A binder for the 4-vinyl reductase 4VR domain-containing protein of unclassified Deltaproteobacteria faced a mixed chemical problem. The site was largely helical and rich in aliphatic, methionine and aromatic side chains, which favor burial, but it also held charged and polar groups, which are costly to remove from water without a partner.

The target sequence was: MKPRTELDVSSEDHQKAFTETSFLLEILTKTIGNVVGRSAPSLGVNAGRQMAKRMPIYLKDPELPEVLAAIANQMKAGFEIEYVCDETGAELSINRCTIREVCQNRGLALGEQTCTMFHYYLAGIAAELHGCATRPGDAAVGEECKFRLTSGRRLR

The starting design, a 66-residue minibinder, was: SKIEKISDKIVDILENSKGGNPKVKAEVMDIAADLIKEVQDDGDDDDDAEKVVEAVFMIFFYFFSF

The predicted pose of the binder on its target:
Amino acid sequence: MKPRTELDVSSEDHQKAFTETSFLLEILTKTIGNVVGRSAPSLGVNAGRQMAKRMPIYLKDPELPEVLAAIANQMKAGFEIEYVCDETGAELSINRCTIREVCQNRGLALGEQTCTMFHYYLAGIAAELHGCATRPGDAAVGEECKFRLTSGRRLR
Amino acid sequence: SKIEKISDKIVDILENSKGGNPKVKAEVMDIAADLIKEVQDDGDDDDDAEKVVEAVFMIFFYFFSF
């Protein structure tokens, strides 16, 4: 396993790039949240599906745990995603989340449009890789980003 | 639109770049500053919003992957 230090980058350079990117996300999320006709869920899902099509991740007839493992690995530098799968989907816990840090640094409410958009983004990636409908549930109230992904029927 | 063009440029640069290149990261951040300004001036179009969100998450993917 590669050392995490390289994926976290040096502290000063990572923090500067993180701060600028986080400010961009805050501004864009606020602007998008005011757009008539589309919502953060729709924008997130569409972005996730597009990302999954661009990823060099090719899974042959995968089950949900394999899909989530691939997502967690791809995003591990900025997001610590844990999951427990069952017959209807998975419980996700995002223990380290750059989006959560942005919300805290900018005084935005946790679980608002920014977090909702990100959870639908993850659902969009999962749906594209898994080949099944995937919908996020509401995030649990609290400090952690915990929510359920409900997987639809496998329709291969 | 100008927002769409800037967003597409960010995506194109990141799709054609390997991770960890500091020149690419610096170039993308300069372009992102232009995007912020354009969105602040006029960012209400649904199509533009979709492109902006796509570009932003592409930046996160590139900067925080592997």
């Amino acid at each position: 396993m590669k050392p995490r230090t390289e994926l976290d980058v040096s502290s000063e350079d990572h923090q500067k790039a993180f701060t600028e990117t986080s400010f961009l996300l805050e501004i864009l999320t606020k602007t998008i949240g005011n757009v008539v006709g589309r919502s953060a869920p729709s924008l997130g899902v569409n972005a996730g599906r597009q990302m999954a099509k661009r990823m060099p991740i090719y899974l042959k007839d995968p089950e949900l745990p394999e899909v989530l493992a691939a997502i967690a690995n791809q995003m591990k530098a900025g997001f610590e995603i844990e999951y427990v799968c069952d017959e209807t989907g998975a419980e996700l816990s995002i223990n380290r989340c750059t989006i959560r840090e942005v919300c805290q640094n900018r005084g935005l409410a946790l679980g608002e449009q920014t977090c909702t958009m990100f959870h639908y983004y993850l659902a969009g990636i999962a749906a594209e890789l898994h080949g099944c409908a995937t919908r996020p549930g509401d995030a649990a109230v609290g400090e952690e980003c915990k929510f359920r992904l409900t997987s639809g029927r496998r329709l291969r | 639109s100008k927002i769409e063009k800037i967003s597409d440029k960010i995506v194109d640069i990141l799709e054609n770049s390997k991770g960890g290149n500091p020149k690419v990261k610096a170039e993308v951040m300069d372009i992102a500053a232009d995007l912020i300004k354009e969105v602040q001036d006029d960012g209400d179009d649904d199509d533009d919003a979709e492109k902006v969100v796509e570009a932003v998450f592409m930046i996160f993917f590139y900067f925080f992957s592997f």

Its third helix supplied most of the initial interface. A script chose swaps in the binder, and each step was made on the best design so far. All structures and outcomes described here came from computation, and none from measurement.

## Step 1: P22L and M29Q

Both swaps lay in the binder's second helix, where Pro22 had no stable contact and Met29 rested against target Glu20. With the pair, the target was predicted to be held far more weakly, and neither was kept. No reliable binding geometry emerged, so contacts could not explain the loss or divide it between the swaps.

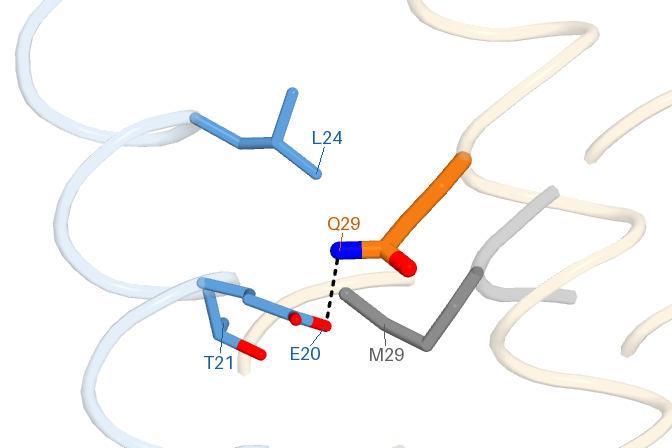
M29Q is shown with target Glu20, Thr21 and Leu24, with the old side chain in gray, the new one in orange and target residues in blue. Each close-up shows one of several predicted models, with close polar atoms joined by dashes; the description keeps to bonds found in a majority of the models.

## Step 2: E54Q and M58I

In the binder's third helix, Glu54 touched target Gln50 and formed a salt bridge with target Arg54, while binder Met58 met target Met51. After both swaps, the modelled interaction lost much of its strength, and the starting design stood. The variant could not be placed with confidence. Removing the charge or putting a β-branched residue in the helix might each have contributed.

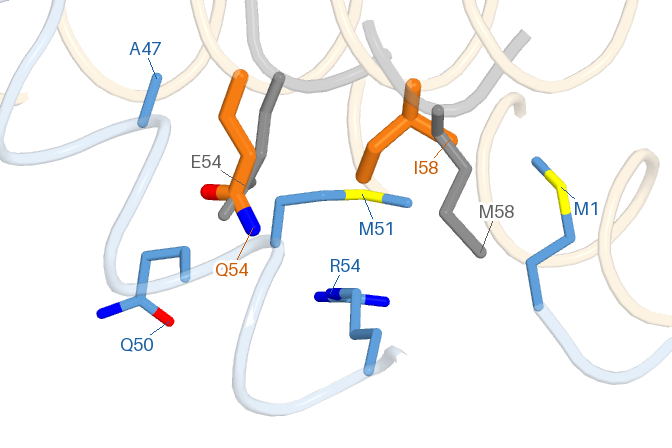
E54Q and M58I are shown with target Ala47, Gln50, Met51 and Arg54.

## Step 3: P22L

Binder Pro22, which had no lasting contact with the target, was now changed to leucine alone. Affinity was estimated to be lower than that of the starting design, and the swap was dropped. The bound arrangement was again uncertain, leaving the cause unknown. The larger loss in step 1 suggested that M29Q had done additional harm there.

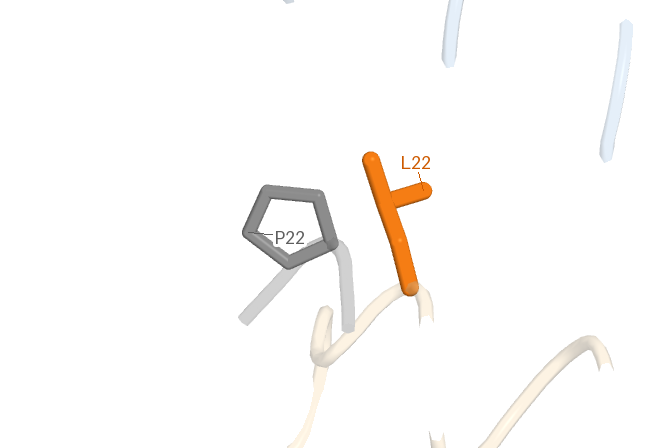
P22L is shown, with no target residue near enough to be drawn.

## Step 4: A49M

Ala49, in the binder's third helix, only grazed target Val35 and Leu43. With methionine there, the target was predicted to be held more tightly, and this became the best design so far.

Met49 lay against target Ile32, Val35 and Val36, a nonpolar patch that its long, flexible side chain probably filled better than a methyl group could. The binder also shifted, gaining contacts with target Leu24 and Ala47 and losing others with Arg38 and Met51, so the benefit may not have been purely local.

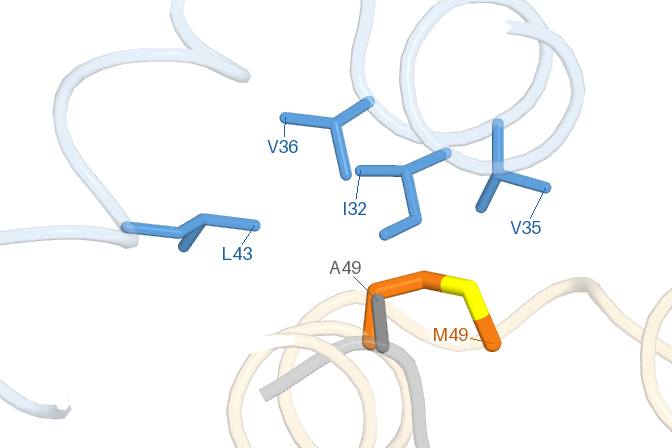
A49M is shown with target Ile32, Val35, Val36 and Leu43.

## Step 5: P22L with Met49 present

Binder Pro22, still without a steady partner, was again replaced by leucine. The computed interaction kept about the strength of the best design so far, and proline stayed. Leu22 merely brushed target Asp13, offering little nonpolar burial. Comparison with step 3 suggested that the cost of this swap depended on the rest of the interface.

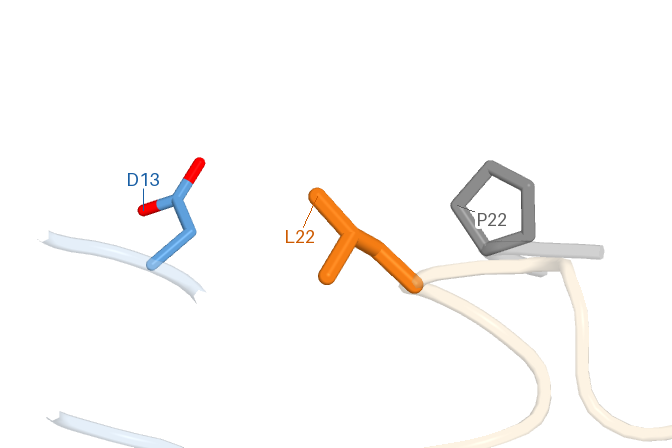
P22L is shown with target Asp13.

## Step 6: F60W

Phe60, in the binder's third helix, sat among target Thr21, Thr98, Ile99 and Val102. The tryptophan variant's affinity was estimated to be lower than that of the best design so far, and it was set aside. Trp60 retained those neighbors, added target Phe18 and Phe79, and hydrogen-bonded to Thr98. These contacts did not explain the loss, although the larger ring may have fitted only with strain.

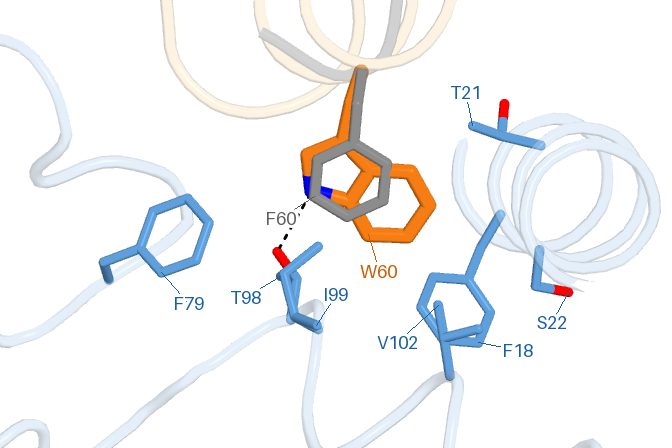
F60W is shown with target Phe18, Thr21, Phe79, Thr98, Ile99 and Val102.

## Step 7: E54L and F63Y

Binder Glu54 touched target Ala47 and Gln50 and paired with Arg54, while binder Phe63, further along the helix, scarcely reached target Thr21. With both swaps, the target was expected to be held more weakly, and neither was retained.

Tyr63 met target Ala17 and Thr21 and hydrogen-bonded to Glu20. Leu54 preserved the packing but could not form the salt bridge, a plausible cause of the decline that this paired change did not isolate.

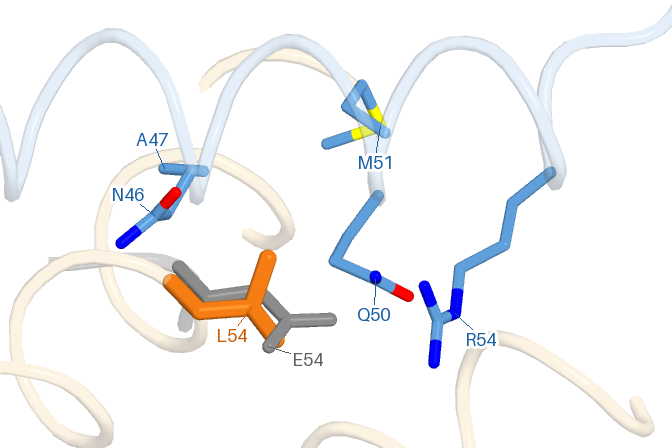
E54L is shown with target Ala47, Gln50 and Arg54.

## Step 8: M58P

Met58, within the binder's third helix, leaned on target Arg54. With proline there, the modelled interaction lost a great deal of strength, and methionine was kept. No dependable complex was obtained. Proline lacks a backbone amide hydrogen and probably disrupted the helix that carried most of the interface.

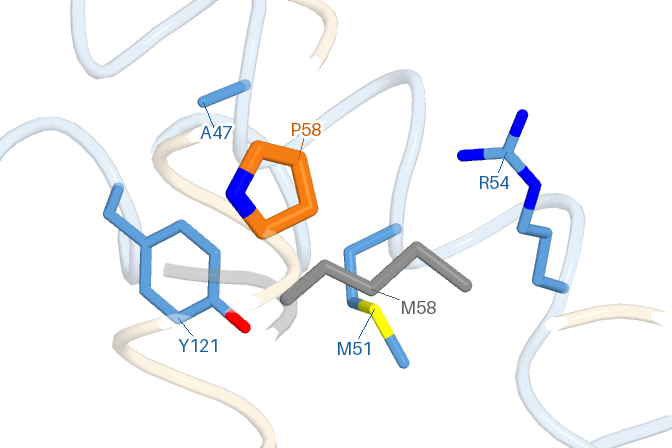
M58P is shown with target Ala47, Met51, Arg54 and Tyr121.

## Step 9: K25Y

Lys25, in the binder's second helix, made no persistent contact. The tyrosine variant's affinity was estimated to be higher than that of the best design so far, and the swap was carried forward. Tyr25 rested on target Ala17 and formed hydrogen bonds to its backbone and to target Glu20. A rigid ring tipped with a hydroxyl apparently suited this partly polar surface.

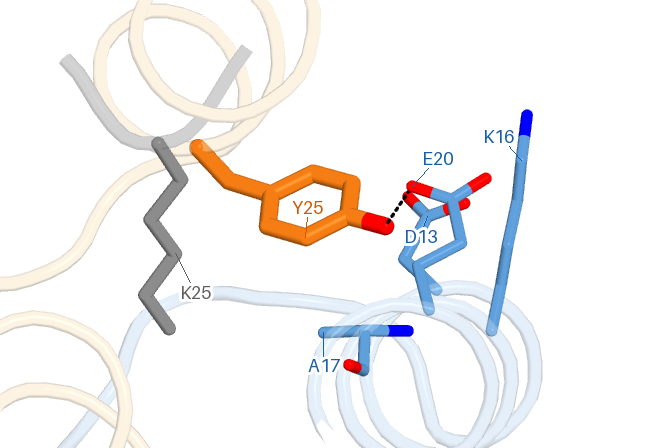
K25Y is shown with target Asp13, Lys16, Ala17 and Glu20.

## Step 10: E54R and F63I

Binder Glu54 still bridged to target Arg54 beside Ala47 and Gln50, and binder Phe63 lightly touched target Leu7 and His14. With these swaps, the target was predicted to be held far more weakly, and both were discarded. The complex was too uncertain to inspect, but placing one arginine opposite another could have turned attraction into repulsion.

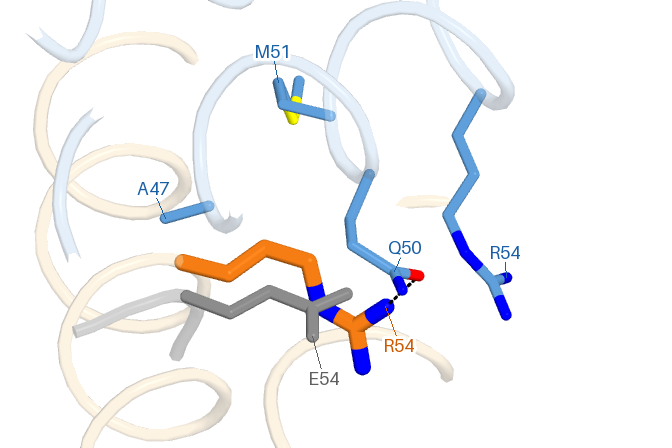
E54R is shown with target Ala47, Gln50, Met51 and Arg54.

## Step 11: E54R

Binder Glu54, the partner of target Arg54, was next changed to arginine alone. The computed interaction lost strength against the best design so far, and glutamate remained.

The new arginine touched target Ala47, but the Gln50 contact and the salt bridge were gone. Every variant lacking this glutamate had fared worse, consistent with a need for its negative charge. The steeper fall in step 10 implied a further cost from F63I in that setting.

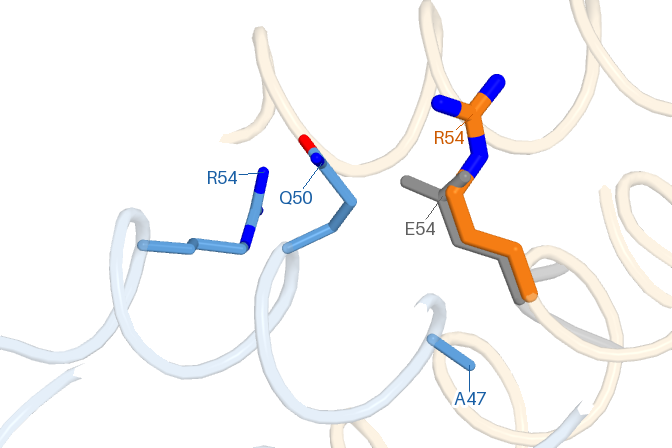
E54R is shown with target Ala47, Gln50 and Arg54.

## Step 12: D8E and F61Y

Asp8, in the binder's first helix, had no regular contact, whereas Phe61, in its third, lay among target Met75, Phe79, Phe118 and Tyr121. The double variant's estimated affinity was higher, and it became the best design so far.

Tyr61 lay against target Met51, Met55 and Met75 and hydrogen-bonded to Gln74. Binder Tyr25 meanwhile lost its bond to target Glu20 but reached Leu7, Val9 and His14. Because binder Glu8 found no partner, the tyrosine at 61 seemed the likelier contributor, though it was not tested alone.

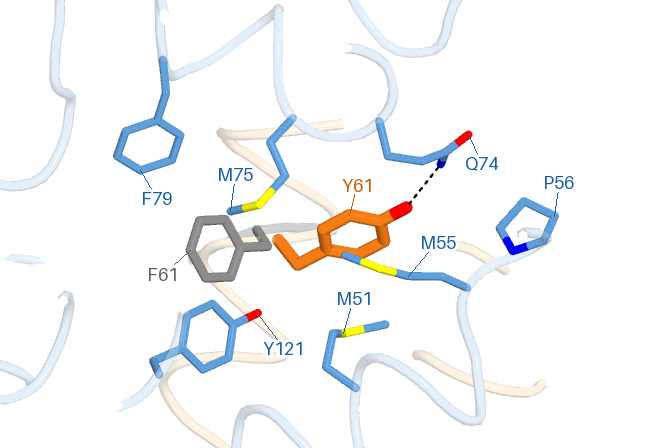
F61Y is shown with target Met51, Met55, Gln74, Met75, Phe79 and Tyr121.

## Step 13: D46F and S65W

At opposite ends of the binder's third helix, Asp46 skimmed target Val35 and Val36, while Ser65 touched target Phe79 and made backbone hydrogen bonds with Ala77 and Gly78. With both swaps, the target was predicted to be held more tightly, and both were adopted.

Phe46 covered target Val36 and Leu43. Trp65 settled among target Met75, Gly78, Phe79, Thr98, Ile99, Phe118 and Tyr121, kept the backbone bond to Ala77 and hydrogen-bonded to Thr98. Binder Phe60 gave up target Thr98 and Ile99. Both new rings probably buried more nonpolar surface, but their shares of the gain were unresolved.

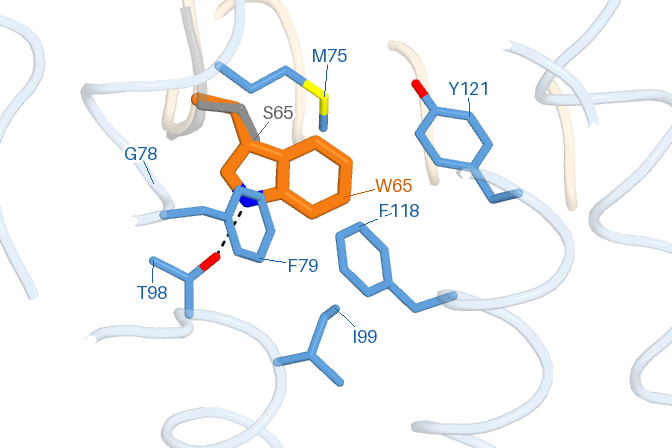
S65W is shown with target Met75, Gly78, Phe79, Thr98, Ile99, Phe118 and Tyr121.

## Step 14: V53I and W65N

In the binder's third helix, Val53 contacted target Leu28, Leu43 and Met117, and Trp65 occupied the pocket around target Phe79. After the swaps, the modelled interaction lost strength, and neither was kept.

Ile53 exchanged target Leu28 for Ile32, while Asn65 touched only target Ala77. Binder Phe66 moved onto target Phe79 and Thr98, apparently without making up for the missing indole.

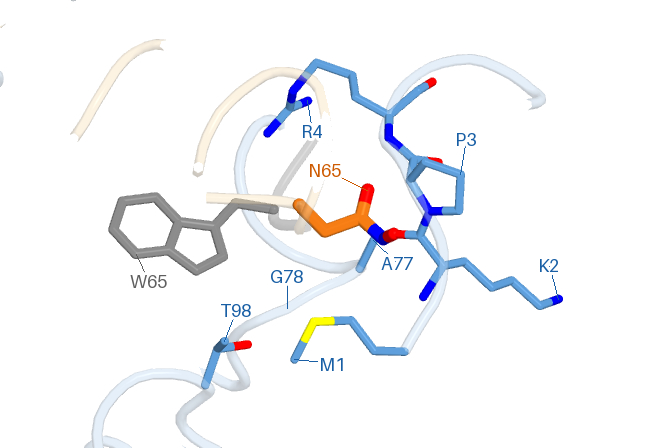
W65N is shown with target Met1, Arg4, Ala77, Gly78 and Thr98.

## Step 15: V28I and W65N

The pocket-filling Trp65 was again replaced, this time along with Val28, which sat in the binder's second helix without a stable target contact. Affinity was estimated to be lower than that of the best design so far, which stood. Ile28 found no partner, and Asn65 again reached only target Ala77. Two losses sharing W65N pointed to the tryptophan's importance, although neither isolated it.

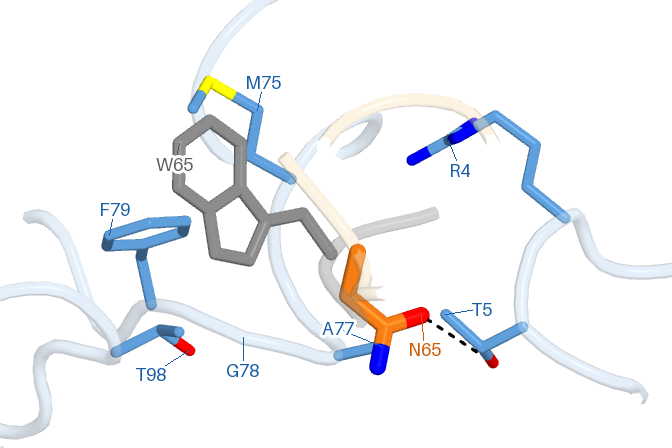
W65N is shown with target Met75, Ala77, Gly78, Phe79 and Thr98.

## Step 16: E50I

Glu50, in the binder's third helix, lay against target Leu43 and Asn46. With isoleucine there, the target was expected to be held about equally tightly, and the swap was not taken up. Ile50 retained only target Asn46, while binder Met49 picked up target Leu43. The charge at position 50 therefore seemed to matter little.

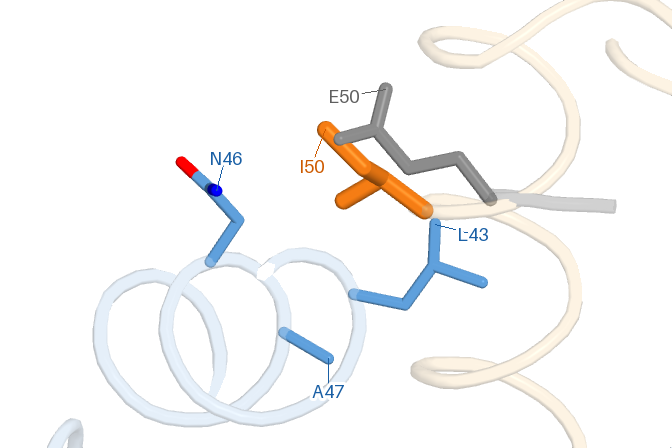
E50I is shown with target Leu43, Asn46 and Ala47.

## Step 17: Q40R and M58L

Gln40, in the binder's second helix, touched target Ile27, and binder Met58 touched target Arg54. The variant's computed interaction roughly matched the strength of the best design so far, which was left unchanged. Both contacts survived, and Leu58 added target Met51. Leucine favors helices more than isoleucine or proline does, which may explain why it was tolerated here.

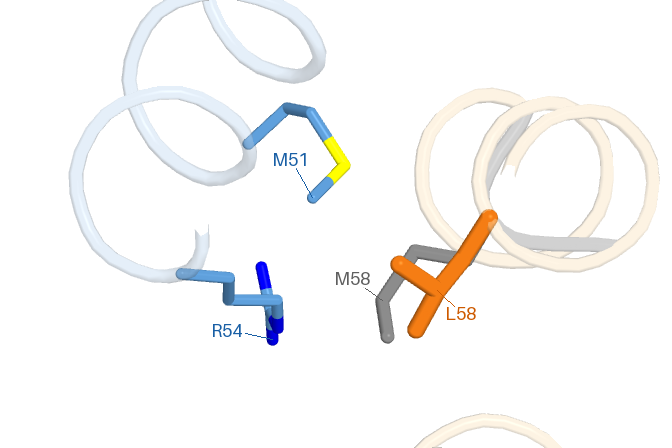
M58L is shown with target Met51 and Arg54.

## Step 18: D44S and E50F

Asp44, in a binder loop, made glancing contact with target Val35, while binder Glu50 met target Leu43 and Asn46. The variant's affinity was estimated to be close to that of the best design so far, and neither swap was kept. Ser44 had no steady contact, and Phe50 added target Ser42 to the existing partners. As with isoleucine, a nonpolar side chain at position 50 appeared to bring no net advantage.

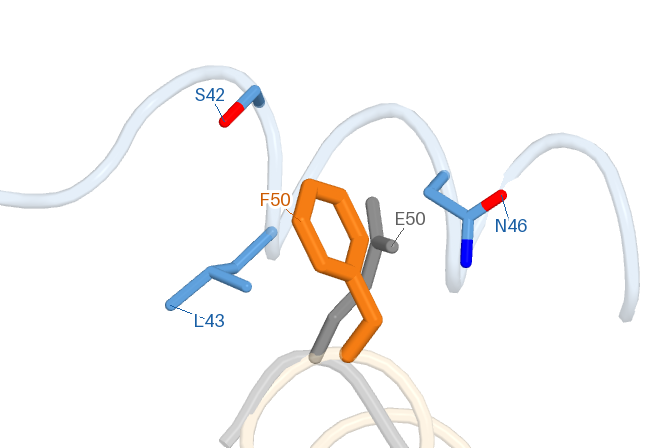
E50F is shown with target Ser42, Leu43 and Asn46.

## The resulting design

The best design overall came from step 13 and carried D8E, K25Y, D46F, A49M, F61Y and S65W. It was predicted to bind far better than the starting design, through a confidently modelled interface.

Its sequence was: SKIEKISEKIVDILENSKGGNPKVYAEVMDIAADLIKEVQDDGDDFDDMEKVVEAVFMIFYYFFWF

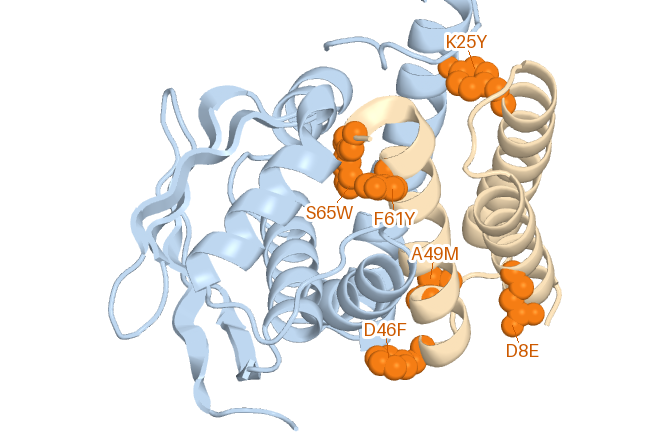
The whole final complex is shown with the target in pale blue, the binder in pale orange and the side chains that differ from the start as orange spheres.

The predictions favored an unbroken third helix with a broad nonpolar face, built on binder Val52, Val53, Val56, Phe57, Phe60 and Phe64. At one end they favored methionine at 49, against target Ile32, and the best design also placed phenylalanine at 46, against target Val36 and Leu43. Aromatic side chains able to form hydrogen bonds featured in the other gains: tyrosine at 25 near target Ala17, tyrosine at 61 beside target Gln74, and tryptophan at 65 in the pocket around target Phe79. The evidence for positions 46, 61 and 65 came only from paired swaps. Glutamate was preferred at binder position 54, opposite target Arg54, which also paired with binder Glu15.

Binder positions 40, 44 and 50 tolerated the changes tried, as did 58 with leucine. The predictions disfavored proline at 58, loss or reversal of the charge at 54, enlargement of Phe60 to tryptophan and a small polar residue at 65. Less directly, they also argued against glutamine at 29 and isoleucine at 63.